Designing a minibinder against a PqqD family protein

The target is a PqqD family protein from Tistrella mobilis.

Target sequence: MARVTLDHVVVQKPDILSARAEREILAMDEETGNCFAMGGSGAVIWEAAETPVRIRDICTHLQRRYRIDEASCTSQTLAYVDDLVAEGMLLIVPETE

Starting binder sequence: DISDEEFLEKLKNMDREEIRKHAPELRKIQKDALKKLKELQKNNEDPEEAEILIEILKELKRLLADFLSIKSDPDFKFSEKKQ

The predicted pose of the binder on its target:
């Protein structure tokens, strides 16, 4: 169930411990003990969210790195980010005044 | 009590029964190895130890694959256009 839009801002949940192991990122939710592996472009998305980032800006970054049309980049990035939010790895930063 | 290099060799030889029996302990070790690796990489310290920790983490990932959530990468395909 997609709950994110291009205008949402996301950030890595502070409880997630992660480190790069060669070409992938290994991550663990210290609270639950759940482990995750992210490779390739997924690792790039994860690293982009080390500080709060608008999903639209993640898409722009990916288009600079990969030869992909805007529609495909948007669709796949939203799906991946939505999955990370659902798994409790990314937080949606609330809008404030 | 044992060196990280000795532990890596032990991991390479663990069978499925040993893995199942010790899974909670192995997960704790995975957590500790991630913490140590992150710290070494942050400080750009001790590249030999960092390499050993990466190998330990790769073996733990292999051994604990049935218990690991692996996120499918986005399938960003490139147009082999032009040129």
């Amino acid at each position: 169930m997609a709950r994110v839009t291009l205008d949402h801002v996301v950030v890595q949940k502070p409880d997630i411990l992660s480190a790069r192991a060669e070409r992938e990122i290994l991550a663990m939710d210290e609270e639950t003990g759940n482990c995750f592996a992210m490779g390739g472009s997924g690792a790039v998305i994860w690293e982009a969210a080390e500080t709060p980032v608008r999903i639209r800006d993640i898409c722009t970054h990916l288009q600079r790195r990969y030869r992909i049309d805007e529609a495909s980049c948007t669709s796949q990035t939203l799906a991946y980010v939505d999955d990370l939010v659902a798994e409790g790895m990314l937080l949606i930063v609330p809008e404030t005044e | 009590d044992i060196s990280d290099e000795e532990f890596l060799e032990k991991l390479k030889n663990m069978d499925r029964e040993e893995i199942r029996k010790h899974a909670p302990e192995l997960r704790k070790i995975q957590k500790d190895a991630l913490k140590k690796l992150k710290e070494l990489q942050k400080n750009n310290e001790d590249p030999e130890e960092a390499e050993i920790l990466i190998e330990i983490l790769k073996e733990l990932k292999r051994l604990l694959a049935d218990f690991l959530s692996i996120k499918s990468d986005p399938d960003f395909k490139f147009s082999e256009k032009k040129q």

All structures and outcomes here come from computational predictions of the complex, and none has been measured.

What does K31I do, replacing a lysine in the binder's second helix with isoleucine?

Result: The candidate ranks about level with the starting design, which remains the running best. I31 keeps the lysine's contact with target M28 and also reaches target E30, but the more hydrophobic side chain brings no evident advantage.

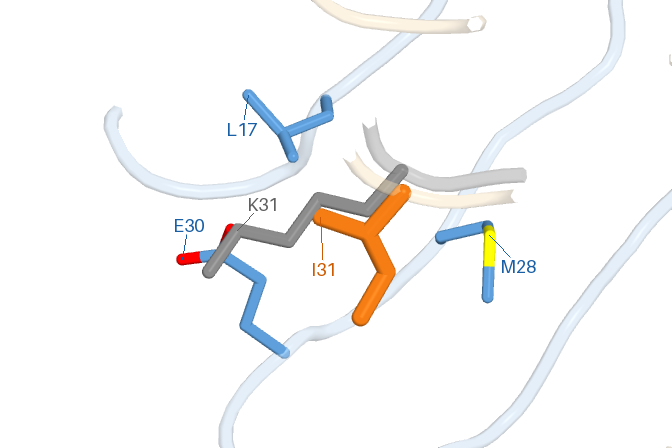
K31I beside target L17, M28 and E30, with the old side chain gray, the new one orange and target residues blue. Throughout, dashed lines are the polar contacts of just the one model drawn; the description keeps to bonds found in a majority of the models.

What about K61A+K81R, in the binder's third helix and the loop that follows it?

Result: The pair comes out behind in the prediction. A61 gives up the lysine's salt bridge to target E24 and its contact with target A37. R81 gains a backbone hydrogen bond to target R65, where the lysine only grazed target R67. The lost bridge plausibly outweighs that gain, though the mutations are not separated.

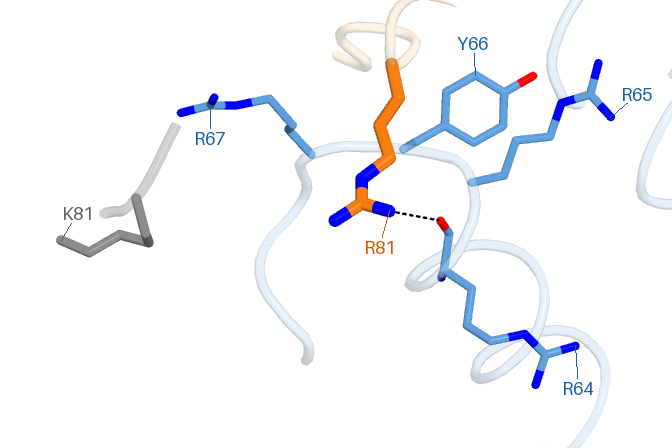
K81R near target R65, Y66 and R67, with the old binder superimposed on the new pose.

How does L37Q+F76W fare, with a polar residue in the second helix and a larger ring in the loop?

Result: It ranks lower. Q37 still touches target A19, as leucine did. W76 gains a hydrogen bond to target S41 but loses the phenylalanine's contacts with target L62 and Y66. Either mutation could be costing nonpolar contact.

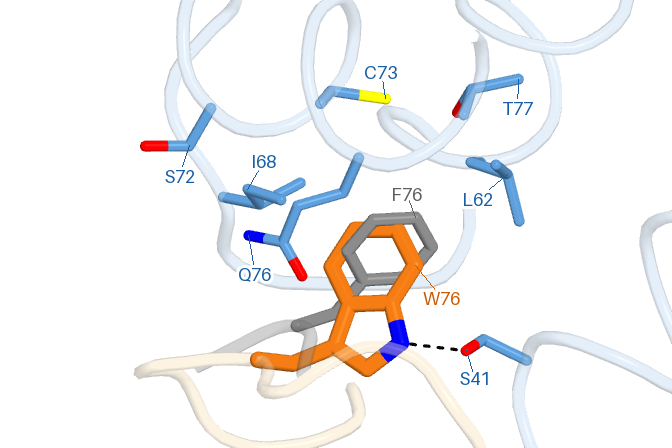
F76W among target S41, L62, I68 and Q76.

Does K31R+P74D matter, keeping a positive charge in the helix while adding an acid to the loop?

Result: The prediction hardly moves. R31 rests against target M28 much as lysine did. D74 loses the proline's contact with target Y80, while binder E80 and K81 pick up contacts farther along the loop, which may compensate.

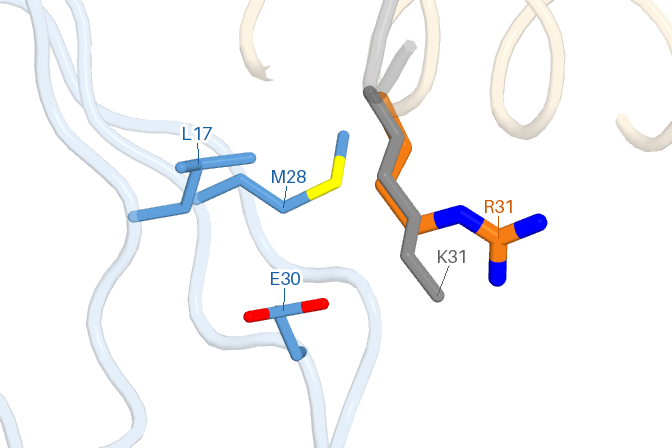
K31R beside target L17, M28 and E30.

What happens with Q41L, farther along the second helix?

Result: The modelled interface deteriorates sharply, and the binder can no longer be placed reliably. In the running best, binder Q41 hydrogen-bonds to the backbone of target R20. Leucine's side chain cannot make that bond, which suggests that this polar contact helps position the helix.

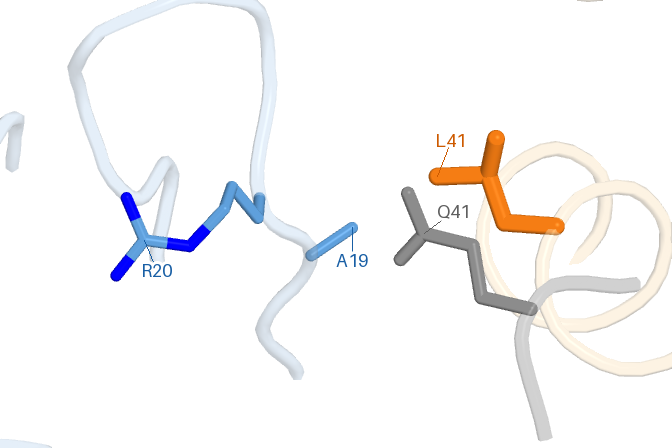
Q41L next to target A19 and R20.

And L57H, which puts an imidazole ring in the third helix?

Result: This candidate is predicted to bind worse. H57 still meets target L26, but a polar ring is probably a poorer partner for that hydrocarbon side chain than leucine is. Nearby, binder I54 loses its contact with target E22.

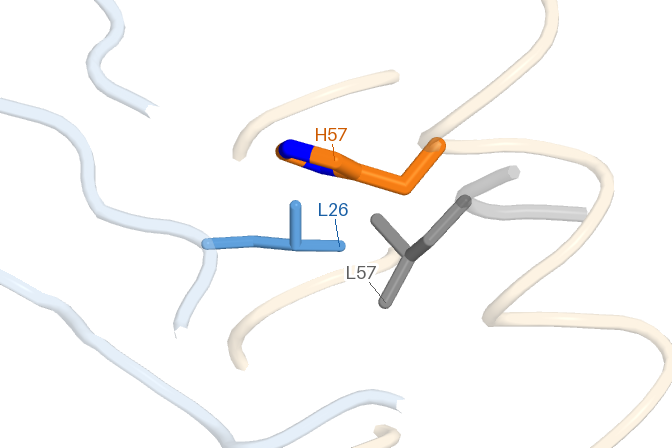
L57H beside target L26.

Where does L37F+F76V land, adding an aromatic ring to the helix and removing one from the loop?

Result: It ranks lower, with an uncertain binding pose. Originally, binder L37 sits against target A19, and binder F76 lies among target S41, L62, Y66, I68 and Q76. Crowding by F37 or the shorter reach of V76 might be responsible, but there are no dependable new contacts to consult.

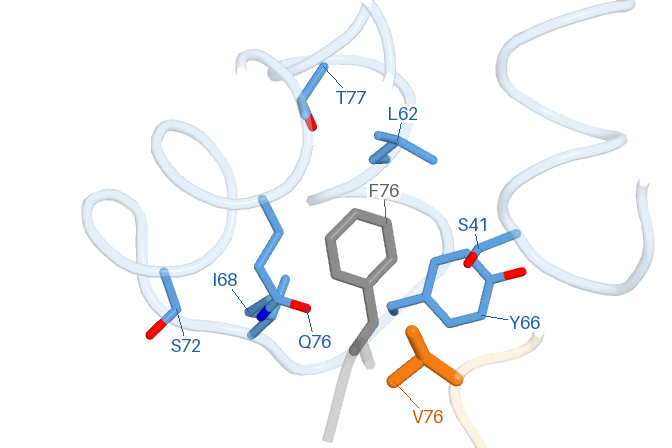
F76V overlaid on the earlier design's pose, near target S41, L62, Y66 and I68.

What follows from F78A, which trims another of the loop's rings to a methyl group?

Result: The ranking is essentially unchanged. The phenylalanine's contact with target Y66 disappears, and A78 only brushes target R67. Binder E80 now touches target Y66 and forms a salt bridge with target R65, so the loop seems able to find substitutes.

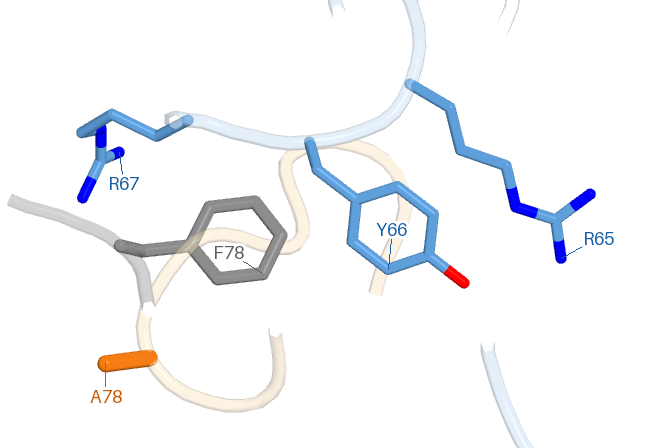
F78A near target R65, Y66 and R67.

What if both of those loop phenylalanines change, as in F76M+F78Y?

Result: The candidate roughly ties with the running best. Of the broad patch that binder F76 covered, M76 retains only target S41, and Y78 finds no lasting partner. The contacts do not explain why so much can be lost at so little cost.

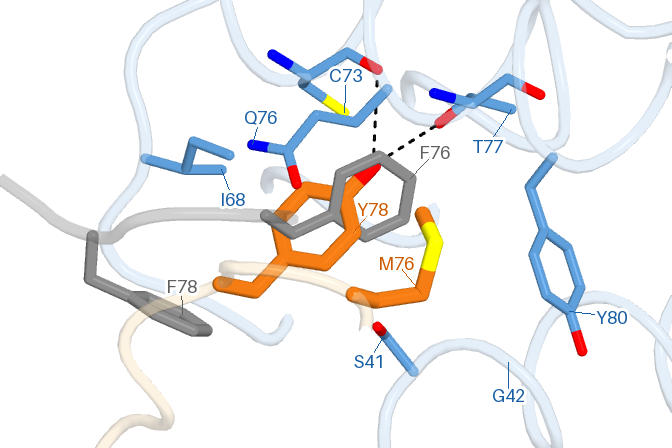
F76M+F78Y near target S41, I68, Q76 and Y80, with the old binder superimposed on the new pose.

How does the second helix respond to L34Q, an amide in place of leucine?

Result: The candidate falls far behind in the prediction and has no trustworthy pose. Binder L34 lies across target L17, A19, L26 and A27, a hydrophobic face of the target's strands. Burying an amide there without hydrogen-bond partners is probably costly.

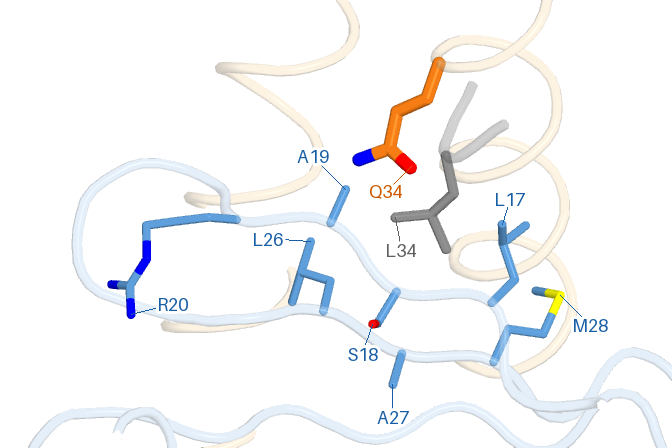
L34Q overlaid on the earlier design's pose, facing target L17, A19, L26 and A27.

What comes of K38L+D75L, exchanging charges in the second helix and the loop for leucines?

Result: The modelled interface deteriorates. L38 settles against target A19, which the lysine only skimmed. L75 touches target Y80, but the backbone hydrogen bond from binder D75 to target Q76 is gone. The new nonpolar contacts apparently fail to repay what is lost, though neither mutation can be blamed alone.

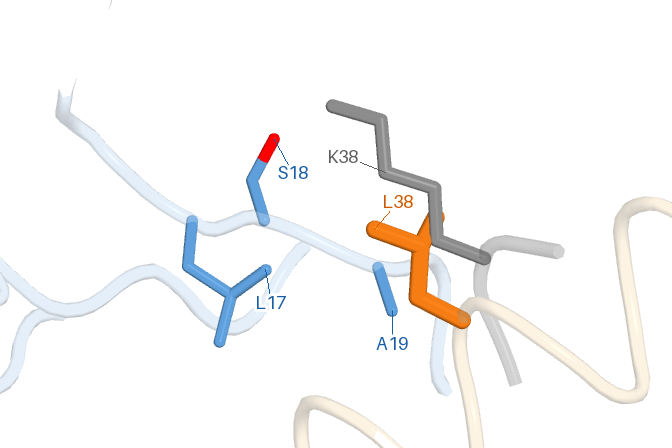
K38L beside target L17, S18 and A19.

What does proline do within the second helix, in L34P?

Result: Predicted binding is far worse, and the binder's placement becomes unreliable. Proline lacks leucine's reach across target L17, A19, L26 and A27, and it also interrupts helical hydrogen bonding. Together with L34Q, this suggests that the patch needs a sizeable hydrophobic side chain on a regular helix.

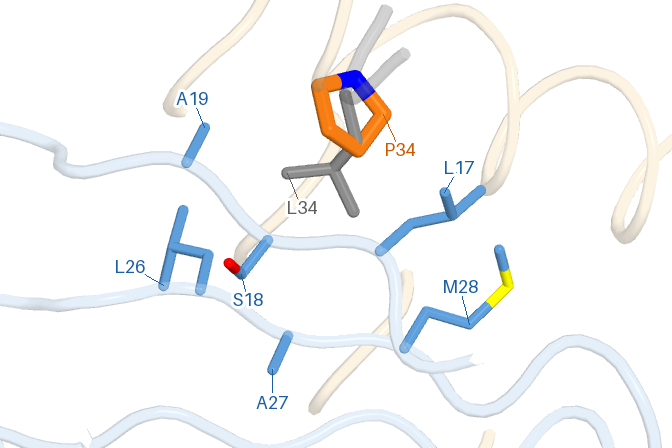
L34P facing target L17, A19, L26 and A27.

How about L37E+E55L, which adds an acid to the second helix and removes one from the third?

Result: It ranks far lower, and no convincing pose emerges. E55L removes a negative charge close to target E22, which in principle should ease repulsion. L37E, however, puts a charge where leucine covered target A19. That seems the likelier cause, although the pair cannot establish it.

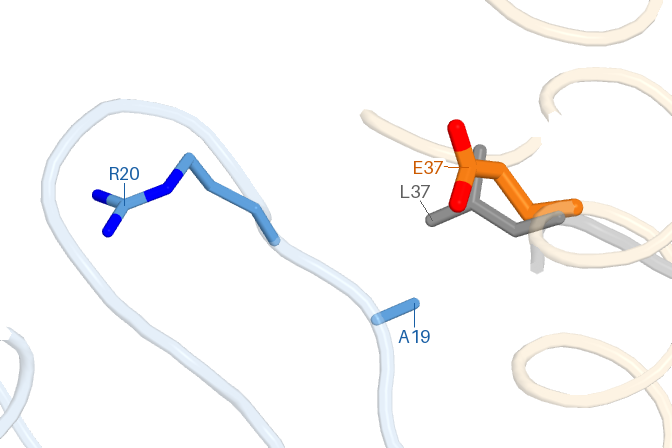
L37E next to target A19 and R20.

Does L37I+P74I make a difference, given that both positions stay nonpolar?

Result: The candidate comes out behind. I37 still touches target A19 and I74 still touches target Y80, while binder L34 gains target M28 and binder I54 loses target E22. These shifts offer no clear explanation. Isoleucine's branching may suit the helix less well, or the loop may miss proline's rigidity.

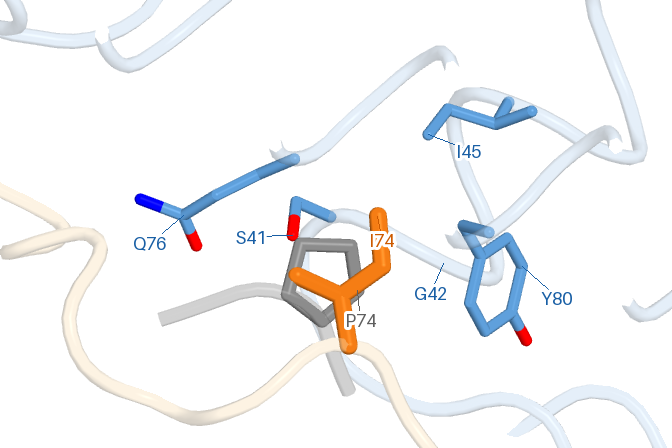
P74I near target S41, Q76 and Y80.

What is the effect of Q30L, a turn before binder L34 in the second helix?

Result: The modelled interface improves, and Q30L is carried forward into the running best. L30 keeps the glutamine's contact with target M28 and adds target C35. These sulfur-containing side chains are largely nonpolar, so leucine plausibly extends the neighboring hydrophobic patch. Binder R27 also comes into contact with target M28.

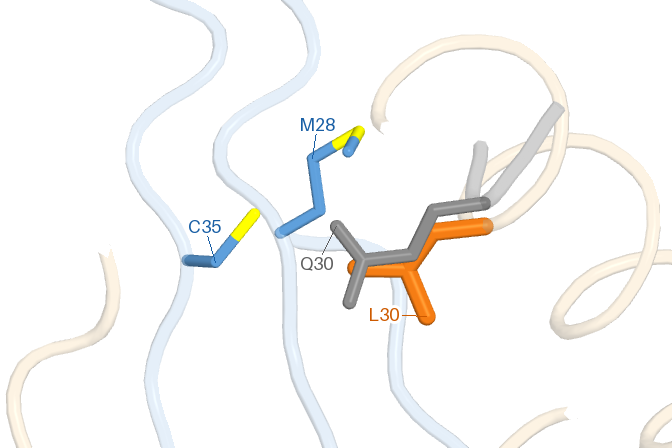
Q30L beside target M28 and C35.

With L30 in place, what does F76D do, swapping a loop ring for an acid?

Result: It ranks about the same as the running best and is not kept. D76 lets go of the target, and the hydrogen bonds from binder D73 and D75 to target G39 and Q76 disappear. Binder F78, however, takes over the contacts with target S41, L62 and Y66, apparently standing in for the missing ring.

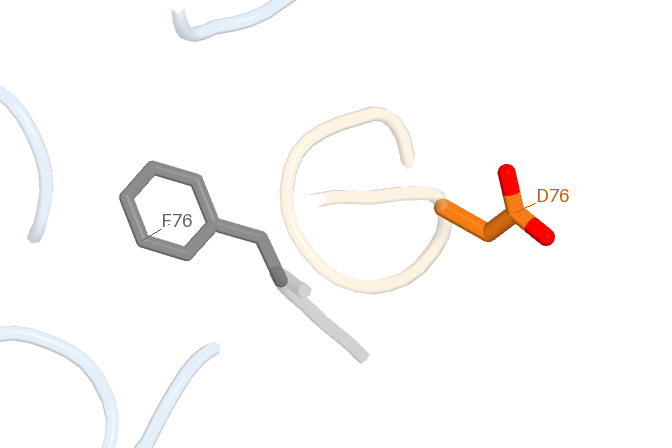
F76D with the old binder superimposed on the new pose and no target residue near enough to show.

What about S69F, a bulky ring early in the loop?

Result: There is no appreciable change in the prediction, so serine stays. Binder S69 makes backbone hydrogen bonds with target C35 and A37 and touches target F36. F69 keeps the bond to target C35 and leans on target N34 instead. Pairing through the backbone may explain the tolerance for such a different side chain.

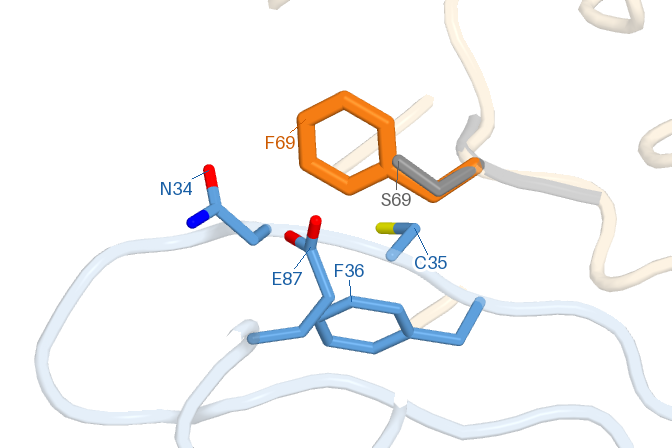
S69F near target N34, C35, F36 and E87.

How does K31A+R62V fare, removing positive charges from the second and third helices?

Result: It comes out ahead in the prediction, and both mutations join the running best. In the Q30L design, binder K31 touches target M28 and forms a salt bridge with target E30, whereas A31 only grazes target L17 and M28. Binder position 62 makes no consistent contact before or after. Elsewhere, binder L34 gains target S18, binder L57 gains target A21, and binder K38 forms a salt bridge with target E50. The helices may seat better, but neither mutation can take the credit alone.

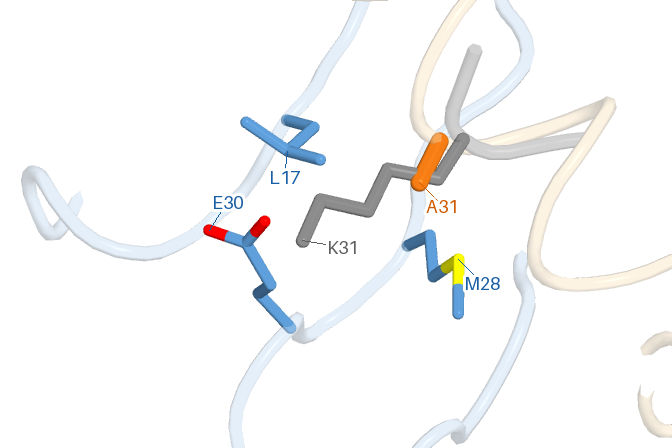
K31A beside target L17, M28 and E30.

And K35R, one positive side chain for another in the second helix?

Result: The candidate runs about even and is set aside. R35 preserves the salt bridge with target E30 but loses the lysine's contact with target L17, suggesting that either positive side chain will serve.

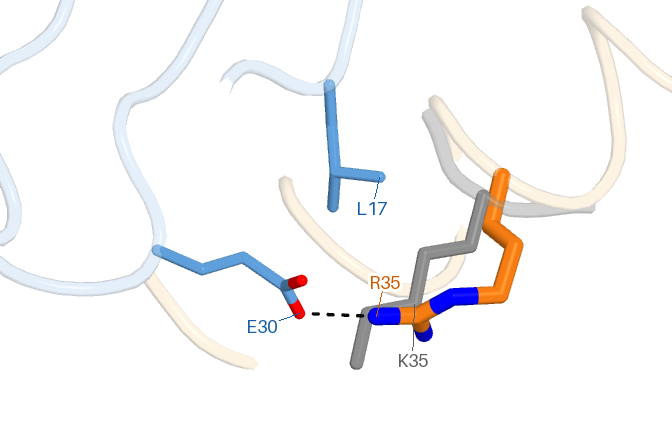
K35R next to target L17 and E30.

The overall best design is Q30L+K31A+R62V. It ranks far higher than the starting design, and its interface is predicted with confidence.

Final binder sequence: DISDEEFLEKLKNMDREEIRKHAPELRKILADALKKLKELQKNNEDPEEAEILIEILKELKVLLADFLSIKSDPDFKFSEKKQ

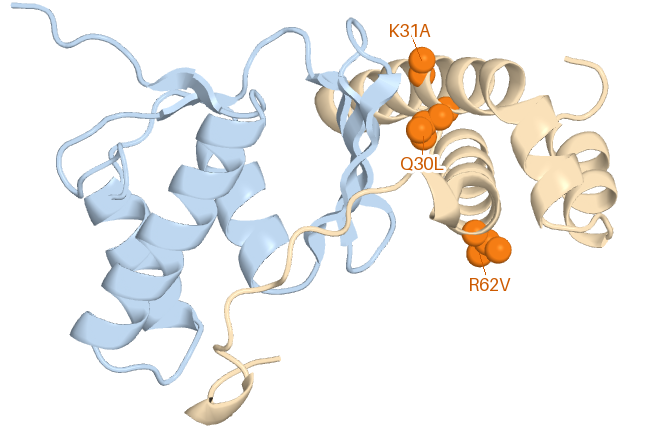
The final complex, with the target pale blue, the binder pale orange and the side chains changed by Q30L+K31A+R62V as orange spheres.

What, then, does this target want from a binder? The predictions favor hydrophobic cover for its strands: binder L34 over target L17, A19, L26 and A27, binder L30 against target M28 and C35, and binder L57 against target A21 and L26. Leucine also appears preferred at binder position 37, although every replacement there comes with a second mutation.

Around that core, they favor keeping binder Q41 for its hydrogen bond to the backbone of target R20, and probably binder K61 for its salt bridge with target E24. In the final model, binder K35, K38, K42, K58 and K71 also pair with target acids, while A31 and V62 are favored as a pair despite making little contact themselves. The binder's loop bonds to the backbone of target C35 and A37 and tolerates several substitutions at its own positions 69, 76 and 78, even though F76 looks extensively engaged.

The predictions argue against polar or charged replacements for the core leucines, proline at binder position 34, and a nonpolar side chain in place of binder Q41.